# Designing a minibinder against a Pseudomonas GGDEF domain-containing protein

Target sequence: DPLTQLWNRAGFDALHRHELELAQANEQNAGIIYSDIDHFKRINDTYGHKAGDTVLREAASRLRAALRPEDLLARFGGEEFVALVRVRDHLELSVVANRIRELMEATPIDCAGTPVTMTISAGCTLARHAEELERSLARADAAFYEAKRGGRNRVVSA

Starting binder sequence: MSKKKREKIIELQKKSEKVSKEFRKAPFKGKLEKNYTEEELKLYKKLMKKFQKIFDEIDKLLE

In silico complex, binder last:
């Protein structure tokens, strides 16, 4: 992804199997965090598309900084970011996802001197080695929609 | 993980949410860090240290 320097969907698909194998070898699970920037269209409409691009780059930077080097992070398109992280259970996954959410909100993004507040909503779920990625993504996506319907700026686990 | 550890982690997540809510207020919501006064920067650093302490405590419980 040229804007964010993250993997795209194809790169995520190609790399996820290896990450699932590593989790299994360590008697852990892998978790998917599906996140989306709240009200991104409003940011573009209010501050312009250049500011929107800055928000995307900064969101990607904050996500990368909050994750371990071995965690897989991709931008699937628009304002959607997907991570695959090694965790033992749903509680640990929710800890990672909520930490990200809180750090996203903590400080405005500097858009050419203009402070722009940004939050994310996220759905997260455990991914199984034998399960097709599309099913795990669909479950995380459904949880994300529940987070959005519940008022945004929150994490839902499924 | 024990039930007691799980309950403690959930309690700590509630505490981190309270810190998060402080960032929704002035001066943080509408002001870039580079523009903070000396007093505002001190408060910002105090809140970020509080986040870090909470995150570290959760991480220890997850070990």
């Amino acid at each position: 992804d040229p804007l964010t320097q993250l993997w795209n969907r194809a790169g995520f698909d190609a790399l996820h199997r290896h990450e699932l194998e590593l989790a299994q070898a360590n008697e852990q699970n892998a978790g998917i965090i599906y996140s989306d920037i709240d009200h991104f269209k409003r940011i573009n409409d209010t501050y312009g598309h250049k500011a929107g691009d800055t928000v995307l780059r900064e969101a990607a930077s904050r996500l990368r900084a909050a994750l371990r080097p071995e965690d897989l992070l991709a931008r699937f398109g628009g304002e959607e970011f997907v991570a695959l992280v090694r965790v033992r259970d749903h509680l640990e996954l929710s800890v990672v996802a909520n930490r990200i959410r809180e750090l996203m909100e903590a400080t405005p993004i500097d858009c050419a001197g203009t402070p722009v507040t940004m939050t994310i909503s996220a759905g997260c779920t455990l991914a199984r080695h034998a399960e097709e990625l599309e099913r795990s993504l669909a479950r995380a996506d459904a949880a994300f929609y529940e987070a959005k319907r519940g008022g945004r700026n929150r994490v839902v686990s499924a | 993980m024990s039930k007691k550890k799980r309950e403690k982690i959930i309690e700590l997540q509630k505490k981190s949410e309270k810190v998060s809510k402080e960032f929704r207020k002035a001066p943080f919501k509408g002001k870039l860090e580079k523009n903070y006064t000396e007093e505002e920067l001190k408060l910002y650093k105090k809140l970020m240290k509080k986040f870090q302490k909470i995150f570290d405590e959760i991480d220890k419980l997850l070990e």

All structures and outcomes here, including any judgment about binding, come from computed predictions rather than measurements.

## How does K31R/F51H compare with the starting binder?

The calculation disfavors it, so the starting binder remains the template. In the binder's loop, Arg31 only grazes the target's Pro108 and Pro115, as lysine does. On helix 2, the smaller, more polar His51 loses most of phenylalanine's packing against target Glu102, and binder Ser20 loses its hydrogen bond to target Glu105.

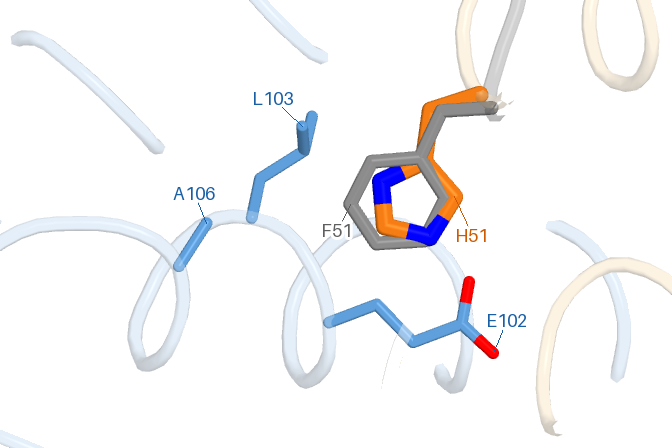
F51H near target Glu102, Leu103 and Ala106, with the old side chain gray, the new one orange and target residues blue. Dashes in these pictures mark polar contacts in a single prediction; the text goes by what most predictions agree on, which may be fewer bonds.

## What happens with F51L/F55Y?

This mutant is favored and becomes the template. Tyr55 keeps phenylalanine's contacts with the target's Arg99 and Leu103 and adds a hydrogen bond to Glu102, whose carboxylate suits a hydroxyl. That bond may outweigh Leu51's lighter contact with Glu102, though neither substitution is tested alone. Binder Gln13 also gains a hydrogen bond to target Ser94.

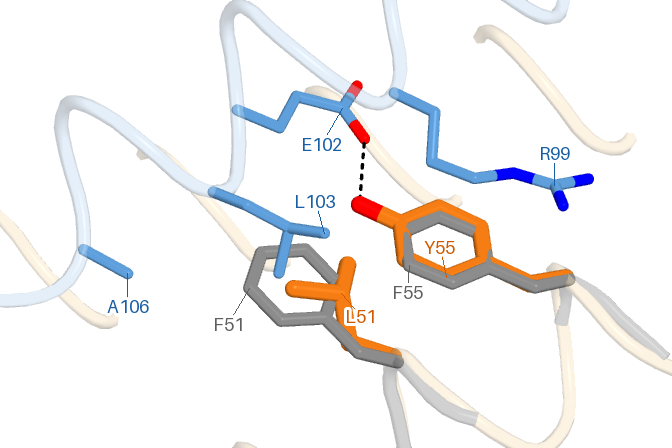
F55Y and F51L beside target Arg99, Glu102, Leu103 and Ala106.

## How does M48R/L51Y fare?

The calculation strongly disfavors it. Tyr51 restores packing against target Glu102, and Arg48 trades methionine's faint contact with target Leu103 for one with Ala106. Binder Tyr55, however, loses its packing with Leu103, suggesting that the bulkier neighbors disturb this part of helix 2.

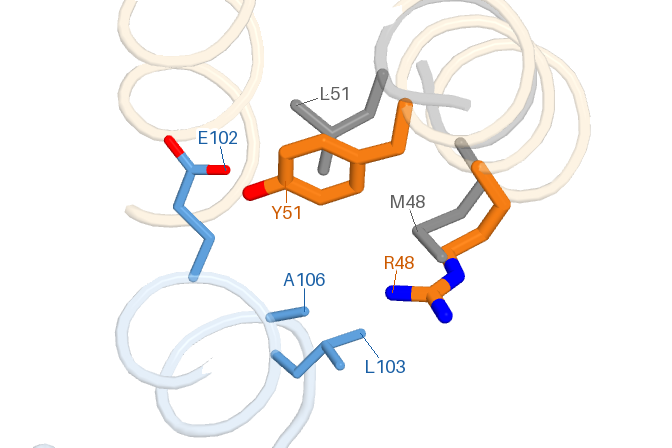
L51Y and M48R near target Glu102, Leu103 and Ala106.

## What comes of L32W/Y55D?

It is strongly disfavored, and no reliable complex is predicted. In the template, Leu32 lies against the target's Asp110, Gly113 and Pro115, where tryptophan may be too bulky. Asp55 would replace a ring over target Leu103 with a negative charge near Glu102. Either substitution could be responsible.

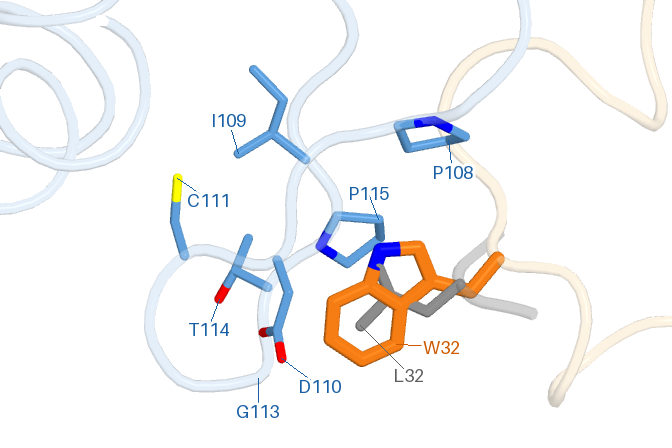
L32W by target Asp110, Gly113 and Pro115.

## What does F23V/L32V do?

The calculation disfavors this mutant. Val23 on helix 1 still meets target Ala106, and Val32 keeps all of leucine's partners, but binder Gln13 loses its bond to target Ser94. The smaller side chains may cover these surfaces less fully.

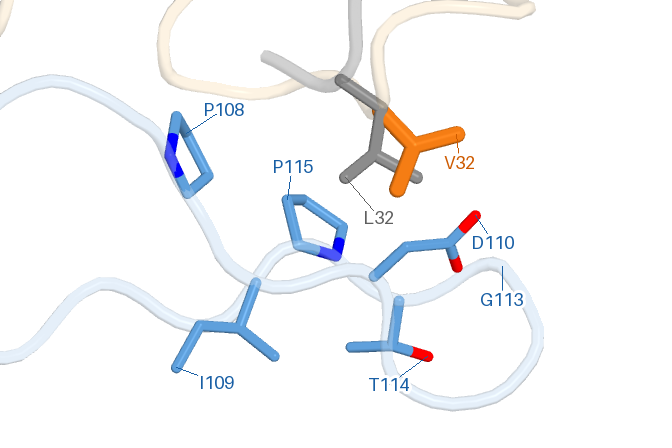
L32V near target Asp110, Gly113 and Pro115.

## Where does Q13T/E17W lead?

It is disfavored. The shorter Thr13 loses glutamine's hydrogen bond to target Ser94 and most of its contact with Val95. Trp17 gives up glutamate's salt bridge to target Arg101, but packs against and hydrogen-bonds to Asn98. The gains on helix 1 apparently fail to offset the losses.

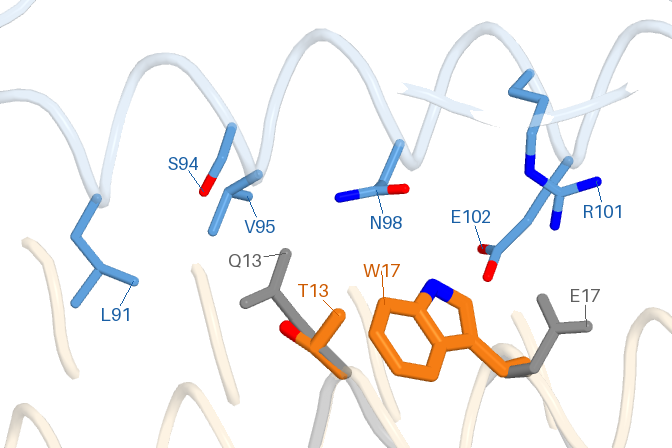
E17W and Q13T facing target Ser94, Val95, Asn98 and Arg101.

## How does R6Q/I58V perform?

The calculation rates it about level with the template, which is kept. Gln6 on helix 1 drops arginine's salt bridge to target Asp89 but still lies against Leu91, and Val58 meets target Val95 as isoleucine does. The salt bridge therefore looks dispensable.

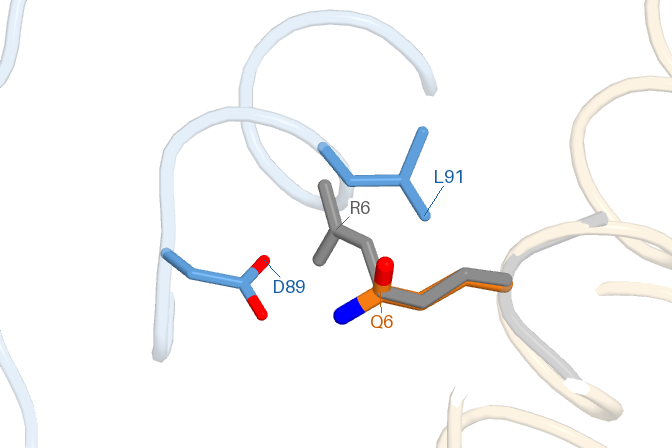
R6Q near target Asp89 and Leu91.

## What is the effect of R6L/G30D?

This mutant is disfavored. Leu6 keeps the contact with target Leu91 and loses the bridge to Asp89, much as Gln6 does. Asp30 retains only the Pro115 contact from glycine's faint ones with target Pro108, Pro115 and Thr117. The loop may need glycine's flexibility, though that substitution is not isolated.

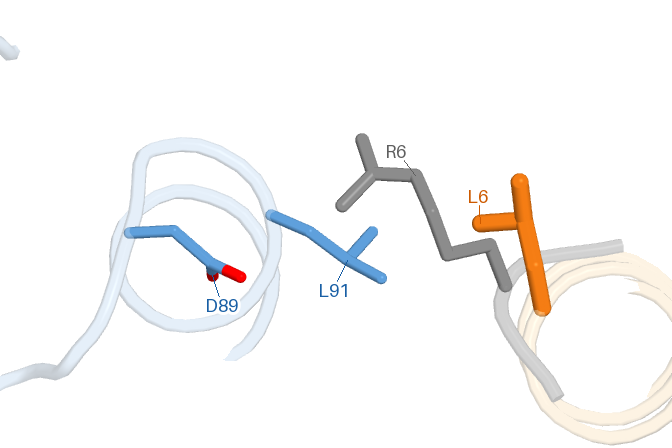
R6L beside target Asp89 and Leu91.

## How does F23M/L32R turn out?

The calculation disfavors it. Met23 preserves phenylalanine's contact with target Ala106. Arg32 hydrogen-bonds to the backbone of target Gly113 and still meets Pro115, but loses leucine's packing against Asp110 and forms no salt bridge there. Nonpolar fit may matter more than charge at this spot.

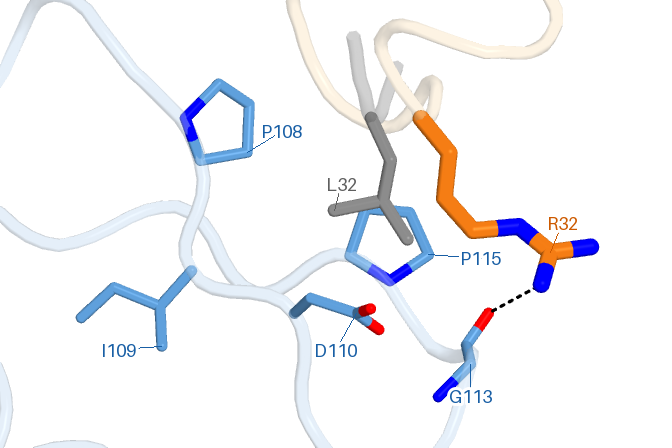
L32R near target Asp110, Gly113 and Pro115.

## What follows from Q13Y/S16K?

The mutant is heavily disfavored, with no dependable binding arrangement predicted. In the template, Gln13 and Ser16 hydrogen-bond to the target's Ser94 and Glu102, respectively. Larger side chains may not fit between helix 1 and the target, even though lysine complements glutamate's charge.

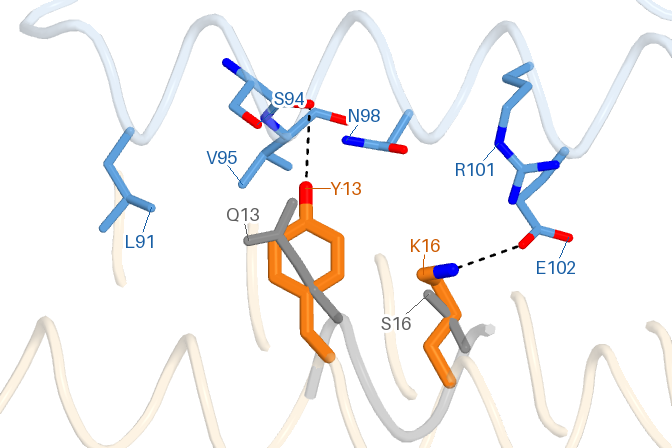
Q13Y and S16K facing target Ser94, Val95 and Glu102.

## What about I10M/E17R?

It is neither favored nor disfavored, and the template stands. Met10, like isoleucine, only brushes target Leu91. Arg17 removes both glutamate's attraction to target Arg101 and its repulsion from Glu102, effects that may cancel, and it makes a backbone hydrogen bond with Glu102.

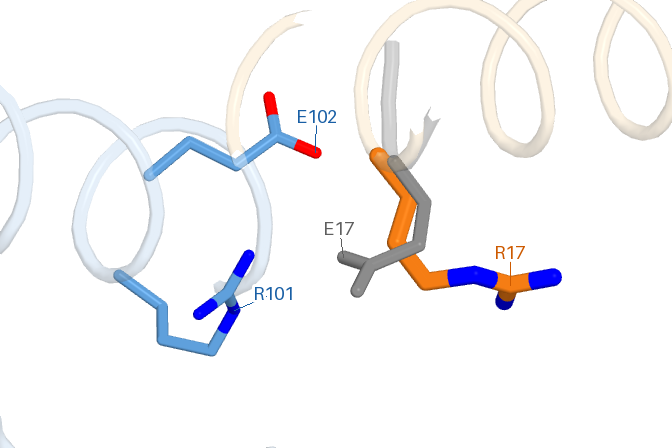
E17R near target Arg101 and Glu102.

## What happens with K29Y/Q52Y?

The calculation favors this mutant, making it the new template. Neither Lys29 nor Gln52 holds a lasting target contact in the previous one. Tyr29 in the loop now hydrogen-bonds to the backbone of target Glu105 and rests against Thr117, while Tyr52 on helix 2 covers the hydrophobic target Leu103. Either ring or both may supply the gain, which comes despite binder Glu17 losing its bridge to target Arg101.

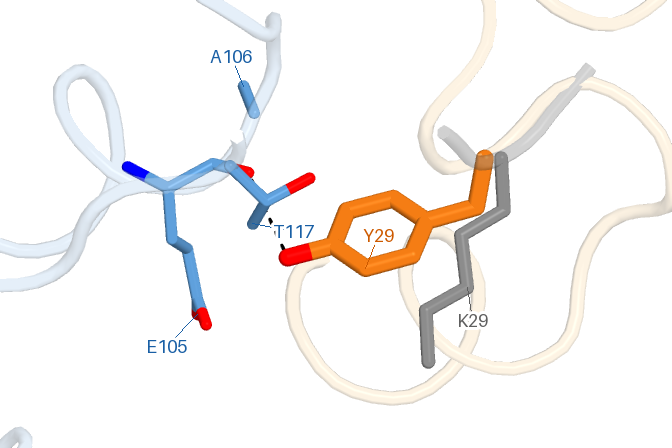
K29Y beside target Glu105, Ala106 and Thr117.

## How does R24K/K34R compare?

The calculation sees little difference, so it is not carried forward. Lys24 keeps arginine's packing and salt bridge with target Glu105 while avoiding the like charge of Arg101. Arg34 forms a salt bridge to target Asp110, where lysine only skims Gly113. These seemingly helpful changes bring no clear predicted benefit.

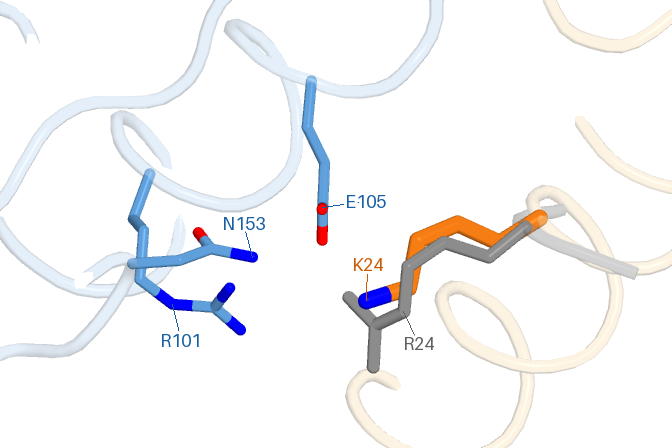
R24K near target Arg101, Glu105 and Asn153.

## What does I9V/K45I do?

It comes out about even, leaving the template in place. Val9 on helix 1 meets target Leu91 as isoleucine does, so a slightly smaller nonpolar group appears sufficient. Position 45 on helix 2 makes no persistent target contact as either lysine or isoleucine.

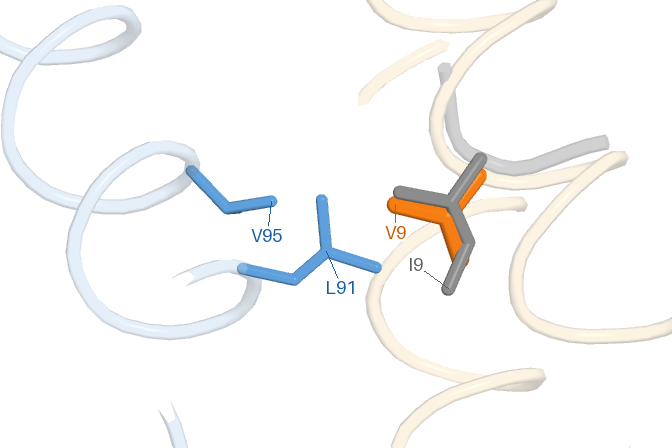
I9V by target Leu91 and Val95.

## How does I9V/L62F fare?

Neither mutant nor template is favored, and the template stays. Val9 again meets target Leu91. At the end of helix 2, Phe62 keeps leucine's contacts with target Arg88 and Glu92 and also reaches Leu91 and Val95. Binder Gln13 loses its bond to target Ser94, which may offset the extra packing.

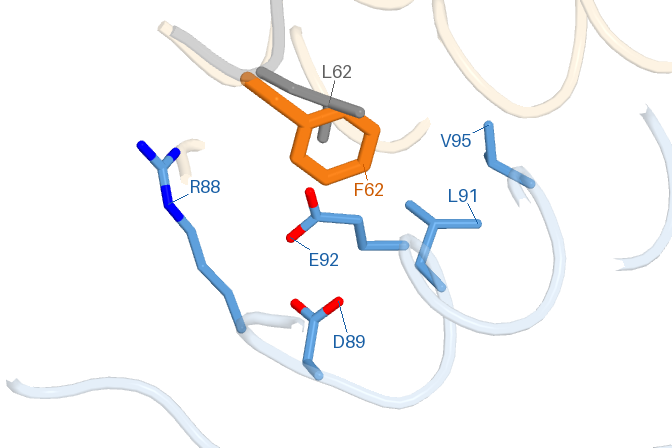
L62F near target Arg88, Leu91, Glu92 and Val95.

## Where does K31R/Y52F lead?

The calculation is indifferent, and the template is retained. Arg31 remains, like lysine, at the fringe of target Pro108 and Pro115. Phe52 covers target Leu103 as tyrosine does, suggesting that the hydroxyl is unnecessary. Arg31's tolerance here also points to His51 as the likelier problem in K31R/F51H.

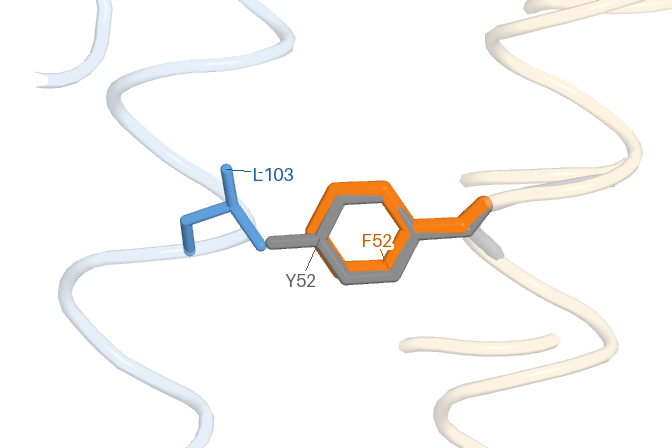
Y52F beside target Leu103.

## What comes of I9V/L32N?

This mutant is disfavored. Val9 keeps its contact with target Leu91 and is tolerated in other pairings, so Asn32 is the probable cause. It still meets target Asp110 and Pro115, but replaces leucine's packing against Gly113 with a hydrogen bond to that residue's backbone. As with Arg32, a polar bond seems a poor trade for leucine's fit.

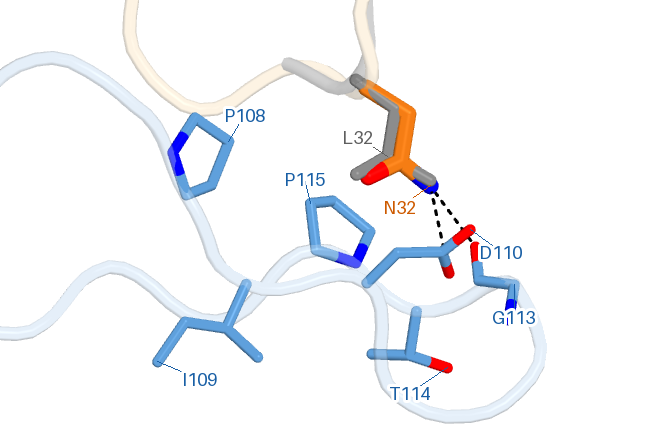
L32N near target Asp110, Gly113 and Pro115.

## How does Y55I/L62D turn out?

The calculation strongly disfavors it and yields no trustworthy complex. Isoleucine lacks the ring and hydroxyl with which Tyr55 engages the target's Arg99, Leu103 and Glu102. Asp62 would put a negative charge where leucine lies against target Glu92. Both are plausible causes.

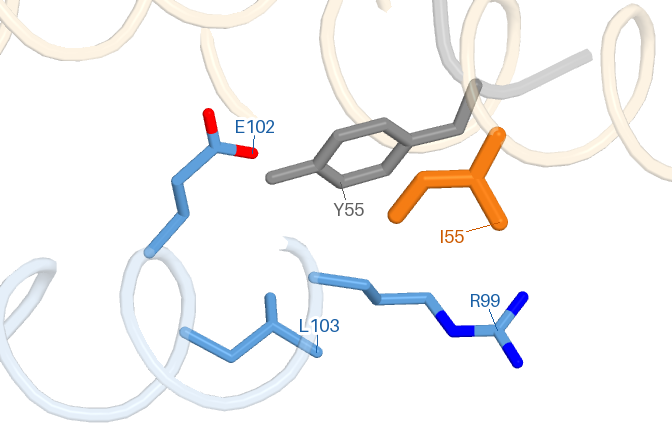
Y55I by target Arg99, Glu102 and Leu103.

## What is the effect of M1F/K34F?

It is disfavored. At the binder's N-terminus, Phe1 lies against target Arg88, whereas methionine brushes Asp89 and Leu91. Loop residue Phe34 grazes target Asp110 in place of lysine's faint contact with Gly113. These contacts do not explain the result.

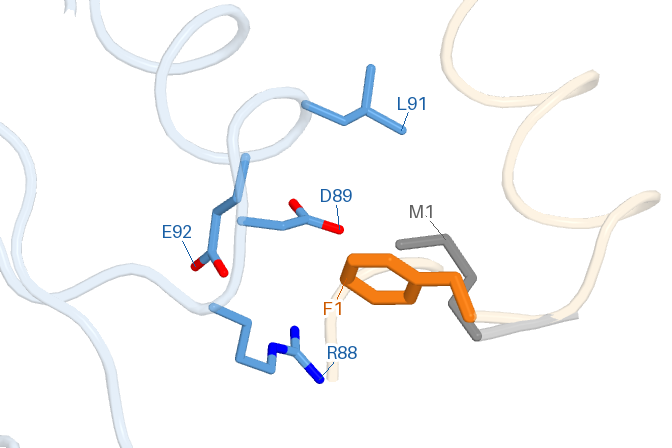
M1F near target Arg88, Asp89 and Leu91.

## Which design comes out best, and what does this target want?

The calculation favors the template carrying K29Y/F51L/Q52Y/F55Y over the starting binder, and predicts its interface with confidence.

Final binder sequence: MSKKKREKIIELQKKSEKVSKEFRKAPFYGKLEKNYTEEELKLYKKLMKKLYKIYDEIDKLLE

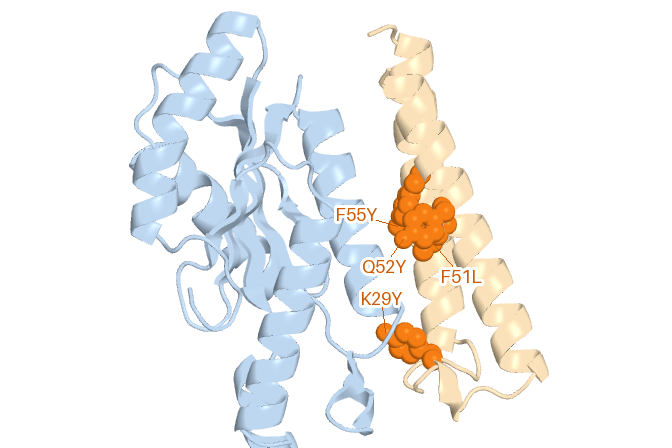
The final complex, with the target pale blue, the binder pale orange and side chains that differ from the start as orange spheres.

On binder helix 2, the predictions favor tyrosine at 55, lying against the target's Arg99 and Leu103 and hydrogen-bonding to Glu102. Beside it they favor an aromatic ring at 52 over Leu103, with leucine accepted at 51. Nonpolar residues at 58 and 62 meet target Val95 and Glu92, and binder Asp59 pairs with Arg99.

In the binder's loop, the favored design has Tyr29 reaching target Glu105 and Thr117, and Leu32 against Asp110, Gly113 and Pro115. Binder Tyr44 meets target Thr107. Helix 1 uses Gln13 and Ser16 for hydrogen bonds to target Ser94 and Glu102, a nonpolar residue at 9 for Leu91, Phe23 for Ala106 and a positive charge at 24 for Glu105.

Because the substitutions come in pairs, individual effects remain inferences. The predictions argue against replacing binder Leu32 or Phe23, removing the ring at 55, enlarging 13 and 16 together, crowding 48 and 51, or putting an acid at 62. Salt bridges to target Asp89, Arg101 and Asp110 appear to matter little.